# Reshaping a nanobody against an antibiotic biosynthesis monooxygenase

The target was an antibiotic biosynthesis monooxygenase from Actinomycetes.

Target sequence: MSGAVKVLLYHRTGDVGGIEAAYHRVSRELAGVPGMLGNELLRSRHDPASFVVISTWESTAAFDEWEQGTEHKNTTAPLRPYRDGELARPFGIYEVTARY

Starting nanobody, numbered sequentially along its chain: QVQLVESGGGLVQVGGSLRLSCVVSGSVSGLYEIGWYRQAPGKRREMVADIFIFDYTSYAGSVKGRFTISRDNAKKTSYLQMNNVKPEDTGVYYCRLDSSGEYWGQGTQVTVSS

Predicted starting complex, target first:
Amino acid sequence: MSGAVKVLLYHRTGDVGGIEAAYHRVSRELAGVPGMLGNELLRSRHDPASFVVISTWESTAAFDEWEQGTEHKNTTAPLRPYRDGELARPFGIYEVTARY
Amino acid sequence: QVQLVESGGGLVQVGGSLRLSCVVSGSVSGLYEIGWYRQAPGKRREMVADIFIFDYTSYAGSVKGRFTISRDNAKKTSYLQMNNVKPEDTGVYYCRLDSSGEYWGQGTQVTVSS
């Protein structure tokens, strides 16, 4: 059985209010997405312009089903301007293989 | 096995338009990152456009505003719409997929003539 999946999306901005507002708009529209267990907006304590949106999915299949659909385009649009353009890969997809 | 097949290349006049397609076949989980690179004779292969999960996009500065990348996850296909092409757009265009591994197509030639 596939374990839970963490999806990280890296953002960079000095506009803290803007990204927080965008995050809340996106998160309200994500309510009820099958297999989504939650999400968080994280701000780096090392680099205050660096942010990560981390979402947790019950499985890779649940994430892939949502990502393969068409609704995520409009839902996630408010966050896209804040993408970290400095990173070659501004995202990560991880399976949870252990937990305490 | 995962295969990437590019199509749509050819000869195009300066200022014209061309659409490239990349069809992904084989067992692949999702099209987490798919993009287009190009290589002109005597030059390094360079990124042209990328599209990521949730349709985040990135473009090389030299093509921004003229090229548009898109994807159709149901068809496992990426498209590169090339508008207002210039002589410097000439080269071999390669499709790249980052999914459960890194995969490259064989390339399709684009030649811009005056």

Every structure and binding verdict here came from computation, not experiment.

## 1. S58G

Let's begin in the nanobody's CDR2, where S58G was predicted to be helpful. Serine and glycine both only grazed target R83, but the binder's D50 now formed a salt bridge with that arginine, and its F52 packed against it. Removing the side chain may have let these neighbours settle around R83. This candidate became the running best.

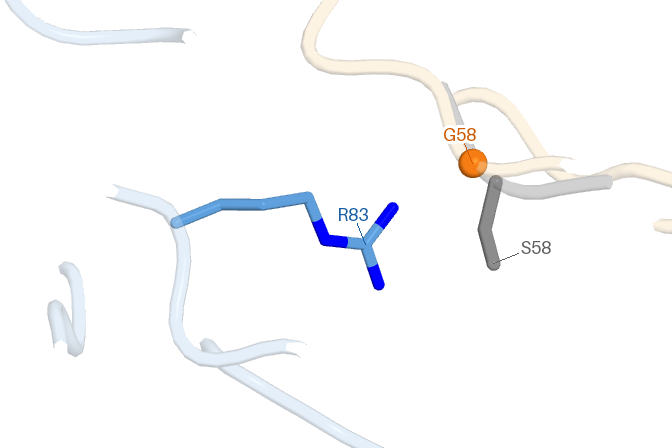
S58G beside target R83, with the old side chain gray, the new one orange and target residues blue. Only one of the repeated predictions is pictured each time, with dashes for its possible hydrogen bonds; a bond that most other predictions lack is treated as absent in the text.

## 2. G30K

In CDR1, G30K was predicted to be harmless. Glycine had no steady partner, whereas lysine lay against target D64 and Q68, and binder E33 gained a salt bridge to target R89. Those extra contacts brought no clear benefit, so the swap was left behind.

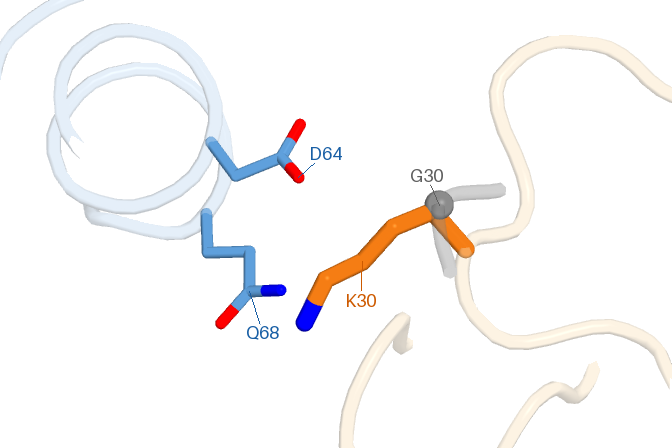
G30K with target D64 and Q68.

## 3. Y32F

With Y32F, also in CDR1, predicted affinity was far lower. Tyrosine had packed against target F63, D64, F91 and I93 and hydrogen-bonded to D64. Phenylalanine kept only I93. Notice that the two differ by just a hydroxyl, which suggests that the bond to D64 held the ring in place. We kept tyrosine.

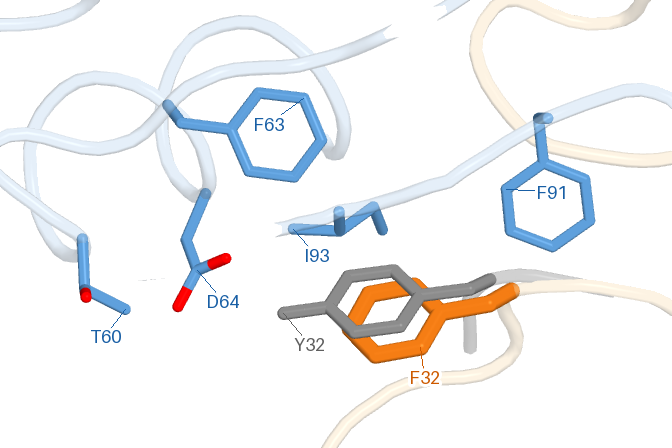
Y32F among target F63, D64, F91 and I93.

## 4. D98R

Over in CDR3, D98R was predicted to be harmful. Aspartate had formed a salt bridge with target R89, and arginine put a like charge there, probably causing repulsion. Binder E33 picked up a bridge to R89, but binder Y32 lost target F63 and binder Y56 lost target L9. The running best stood.

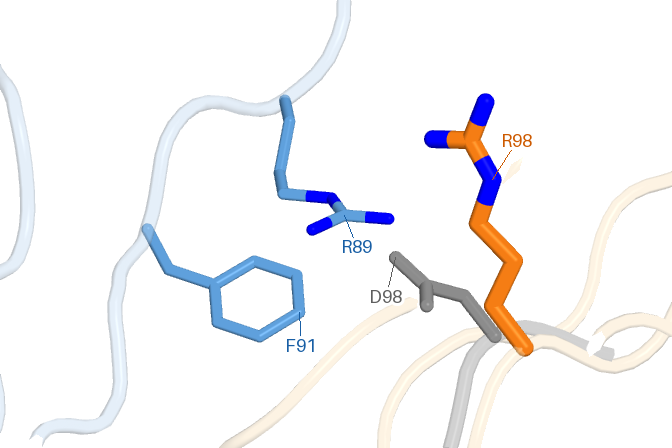
D98R with target R89 and F91.

## 5. Y56H and G58W

Together, the CDR2 swaps Y56H and G58W were predicted to be very harmful. Binder Y56 had rested against target L9, H11, L79, R80 and R83, hydrogen-bonding to H11, while G58 had skirted R83. This candidate could not be placed reliably on the target, so we had no new contacts to read. A shorter ring at 56 or crowding at 58 could have been responsible, and neither swap was kept.

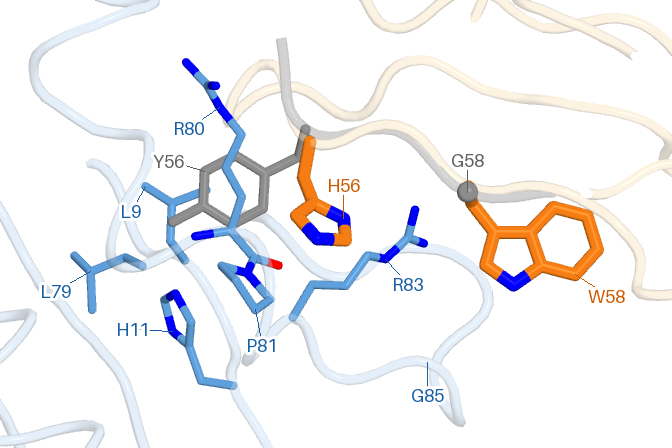
Y56H and G58W laid onto the earlier design's pose, near target L9, H11, R80 and R83.

## 6. F52R and Y56L

Predicted affinity was also far lower for F52R with Y56L, again with no trustworthy pose. Binder F52 had covered target L9, R83, P90 and F91, a largely nonpolar patch beside a positive charge, and so a plausibly poor home for arginine. Leucine, meanwhile, lacked the ring and hydroxyl of Y56. This candidate could not separate the two effects, and we dropped it.

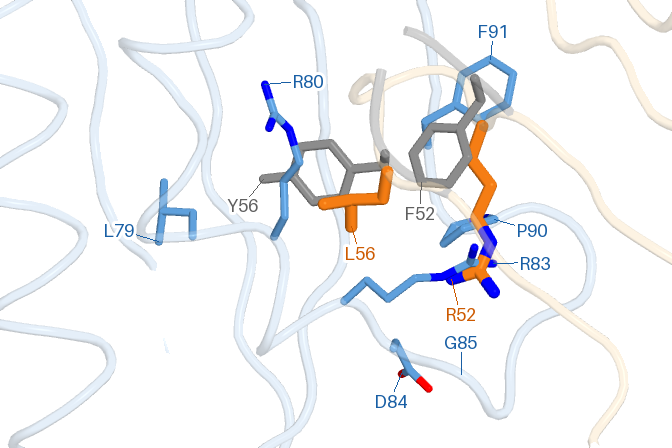
F52R and Y56L laid onto the earlier design's pose, near target R80, R83, P90 and F91.

## 7. Y32Q and Y56W

Pairing Y32Q with Y56W was predicted to be harmful. Glutamine preserved the hydrogen bond to target D64 but gave up the ring's packing. Tryptophan touched target L9, H11, R83 and P90, losing L79, R80 and the hydrogen bond to H11. Binder D50 and F52 also let go of R83, though binder E33 bridged to target R89. Either swap could have carried the cost, and both tyrosines stayed.

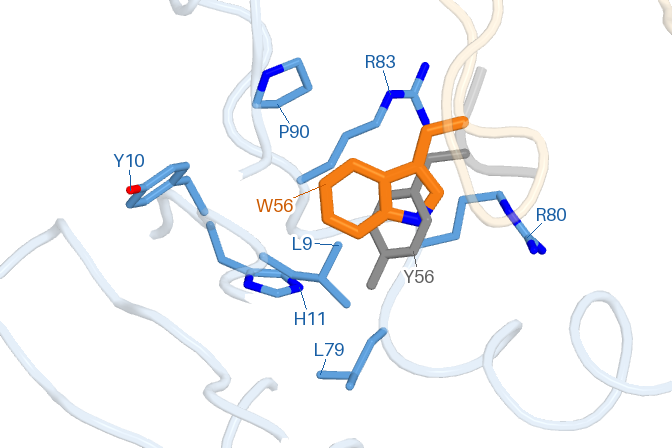
Y56W among target L9, H11, R83 and P90.

## 8. E33Q

Back in CDR1, E33Q gave higher predicted affinity. Glutamine packed against target F91, as glutamate had, and added a hydrogen bond to the backbone of target A88. Binder F54 also gained a backbone hydrogen bond to target T76. A neutral side chain may simply have been easier to bury beside F91. This became the running best, carrying S58G and E33Q.

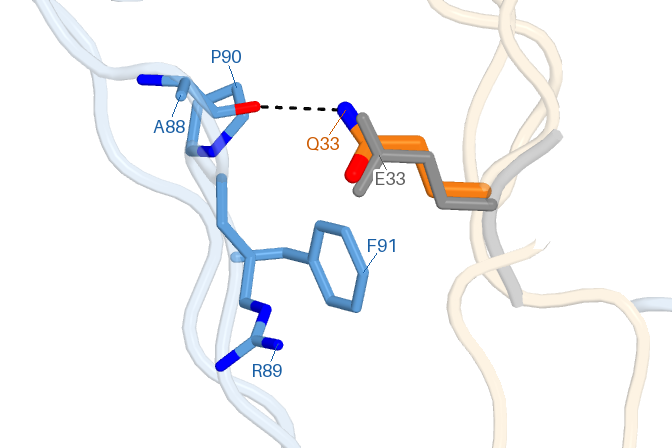
E33Q with target A88, R89, P90 and F91.

## 9. S29K

The CDR1 swap S29K left predicted affinity about level. Like serine, lysine only brushed target D64 and Q68, so its charge apparently found little to do at this edge. Serine stayed.

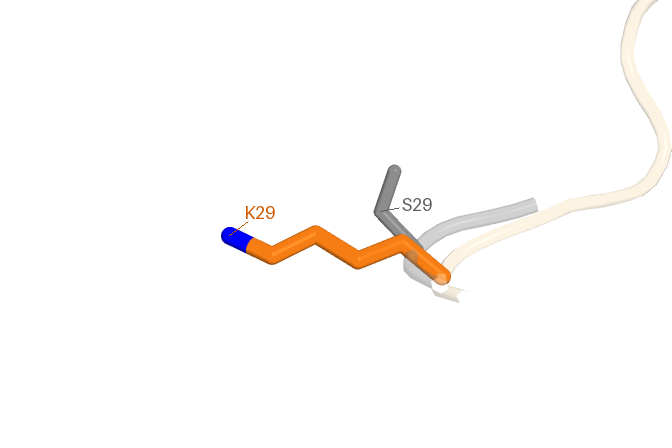
S29K, with no target residue close enough to be drawn.

## 10. F54N

In CDR2, F54N was predicted to be harmful. Phenylalanine had nestled among target L9, F63, W66, E67, H72 and T76. Asparagine kept backbone hydrogen bonds to target E67 and R80, but packed only against W66 and H72. Nearby, binder Y56 lost its packing with target L9 and H11. A small polar group probably left this aromatic pocket underfilled, and we retained phenylalanine.

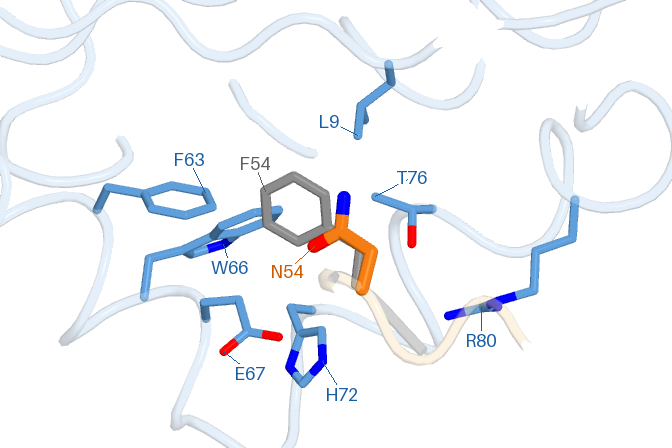
F54N among target L9, F63, W66, E67, H72 and T76.

## 11. D98E

D98E was predicted to be harmless. Glutamate kept aspartate's salt bridge to target R89, the flexible side chains presumably absorbing the extra length. With nothing gained, the running best was unchanged.

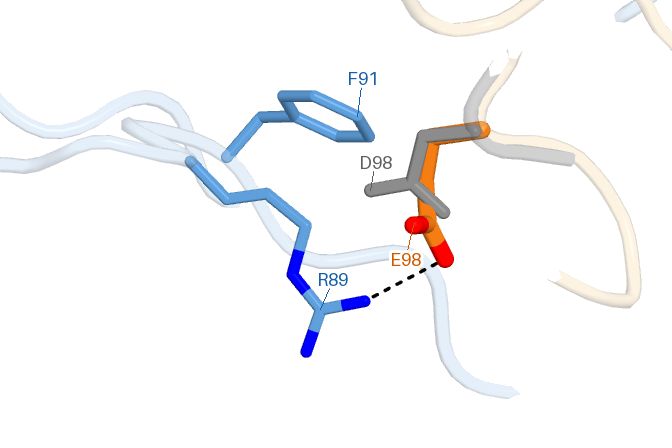
D98E with target R89 and F91.

## 12. Y56L

On its own, Y56L was predicted to be very harmful. Leucine still touched target R80 and R83 but lost L9, L79 and H11, including the hydrogen bond. Binder D50 and F52 lost R83 too. Apparently this site needed tyrosine's reach and polar tip, so the swap was discarded. Think back to candidate 6: leucine alone could have explained that result, leaving F52R unjudged.

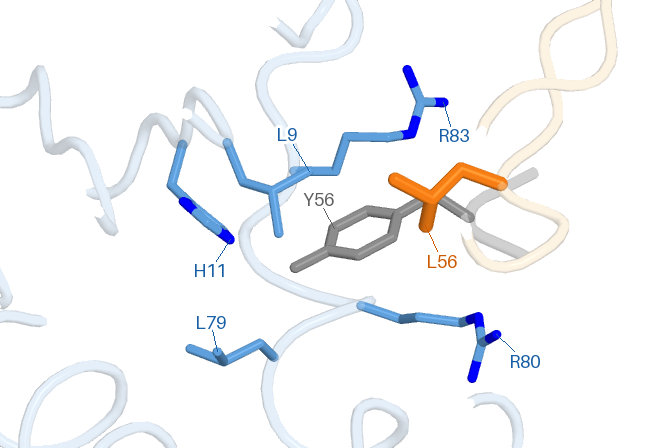
Y56L among target L9, H11, L79, R80 and R83.

## 13. G58T

Predicted affinity was lower with G58T. Threonine, like glycine, hardly met target R83, yet binder D50 and F52 lost the very contacts with it that S58G had brought. New contacts between CDR1 and target D64 and Q68 did not make up the difference. This strengthened the idea that a side chain at 58 hindered its neighbours, and glycine stayed.

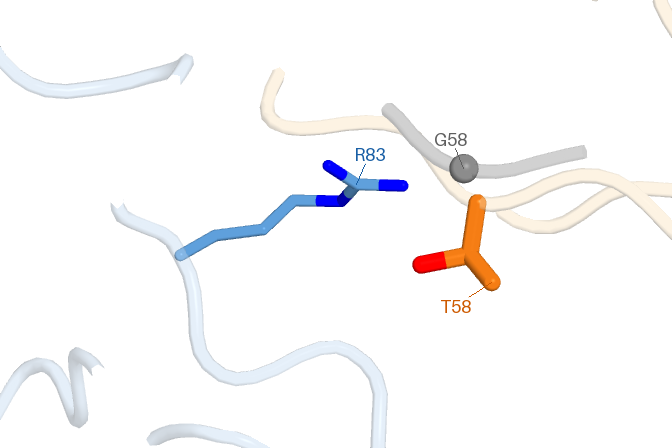
G58T beside target R83.

## 14. F52Y

F52Y made no real difference to predicted affinity. Tyrosine held on to target P90 and F91 while losing L9 and R83, which hints that the first pair mattered more here. We did not carry it forward.

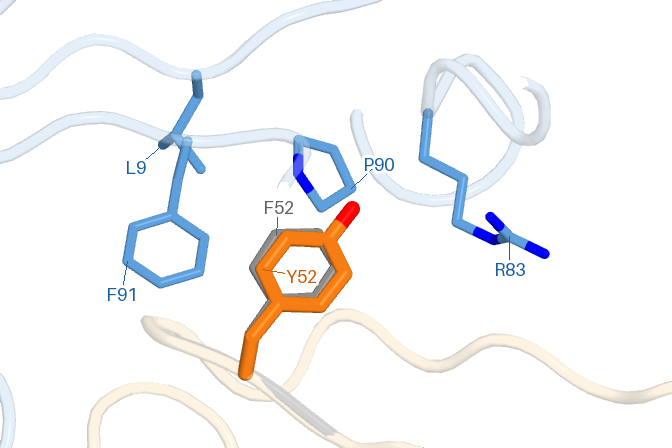
F52Y with target L9, R83, P90 and F91.

## 15. Q33M and F52M

The combination of Q33M and F52M was predicted to be helpful. Binder M33 still packed against target F91, without the hydrogen bond to A88. Binder M52 kept target R83, P90 and F91 but not L9, and binder T57 lost a backbone hydrogen bond to R83. Those losses don't explain the gain. Flexible, nonpolar methionines may have fitted better around F91, though neither could be credited alone. Both joined the running best.

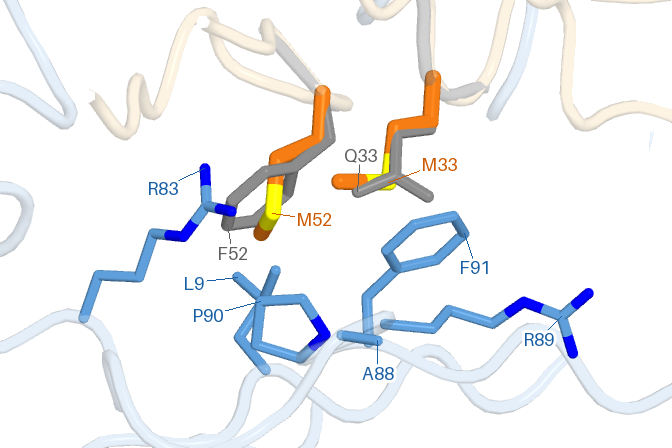
Q33M and F52M with target R83, A88, P90 and F91.

## 16. D98T

D98T was predicted to be harmless. Threonine gave up the salt bridge and only grazed target R89 and F91. Given that glutamate was also tolerated and arginine was not, avoiding a positive charge seemed to matter more than making the bridge. Aspartate stayed.

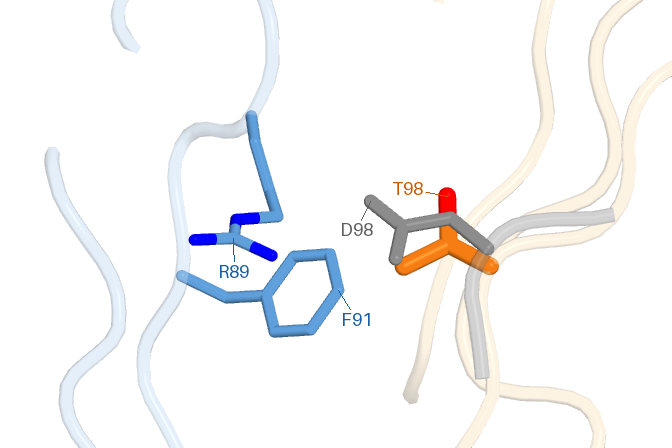
D98T with target R89 and F91.

## What this target wanted

The overall best was candidate 15, which differed from the start by E33M, F52M and S58G and had far higher predicted affinity, with a confidently modelled interface.

Final nanobody: QVQLVESGGGLVQVGGSLRLSCVVSGSVSGLYMIGWYRQAPGKRREMVADIMIFDYTGYAGSVKGRFTISRDNAKKTSYLQMNNVKPEDTGVYYCRLDSSGEYWGQGTQVTVSS

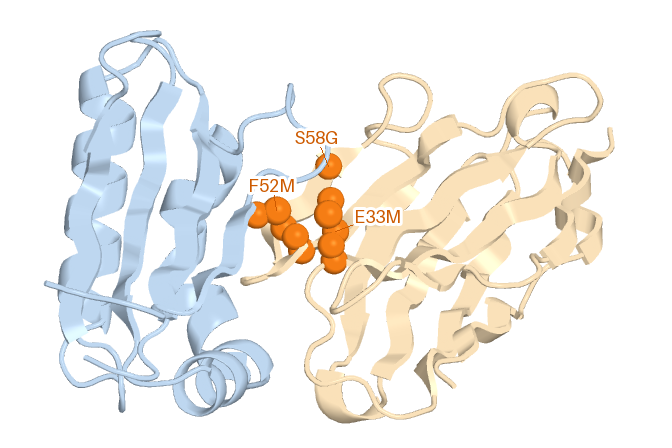
The final complex, with the target pale blue, the binder pale orange and side chains that differ from the start as orange spheres.

So what should you take away? The predictions favored an interface carried by CDR2 and supported by CDR1. On the binder, they favored tyrosine at 32 to reach target D64, phenylalanine at 54 to fill the pocket by target F63 and W66, and tyrosine at 56 to bond with target H11. Around target P90 and F91, they favored uncharged side chains at binder 33 and 52, with paired methionines doing best. Glycine was preferred at binder 58, apparently letting binder D50 pair with target R83.

Binder I53, D55 and R71 also met the target, through nonpolar packing and salt bridges to its K73 and E67 respectively, but were never varied. Lysine at binder 29 or 30 offered no predicted benefit. Above all, the predictions favored avoiding the loss of the hydroxyl at 32, smaller side chains at 54 and 56, added bulk at 58, and a positive charge at 98 facing target R89.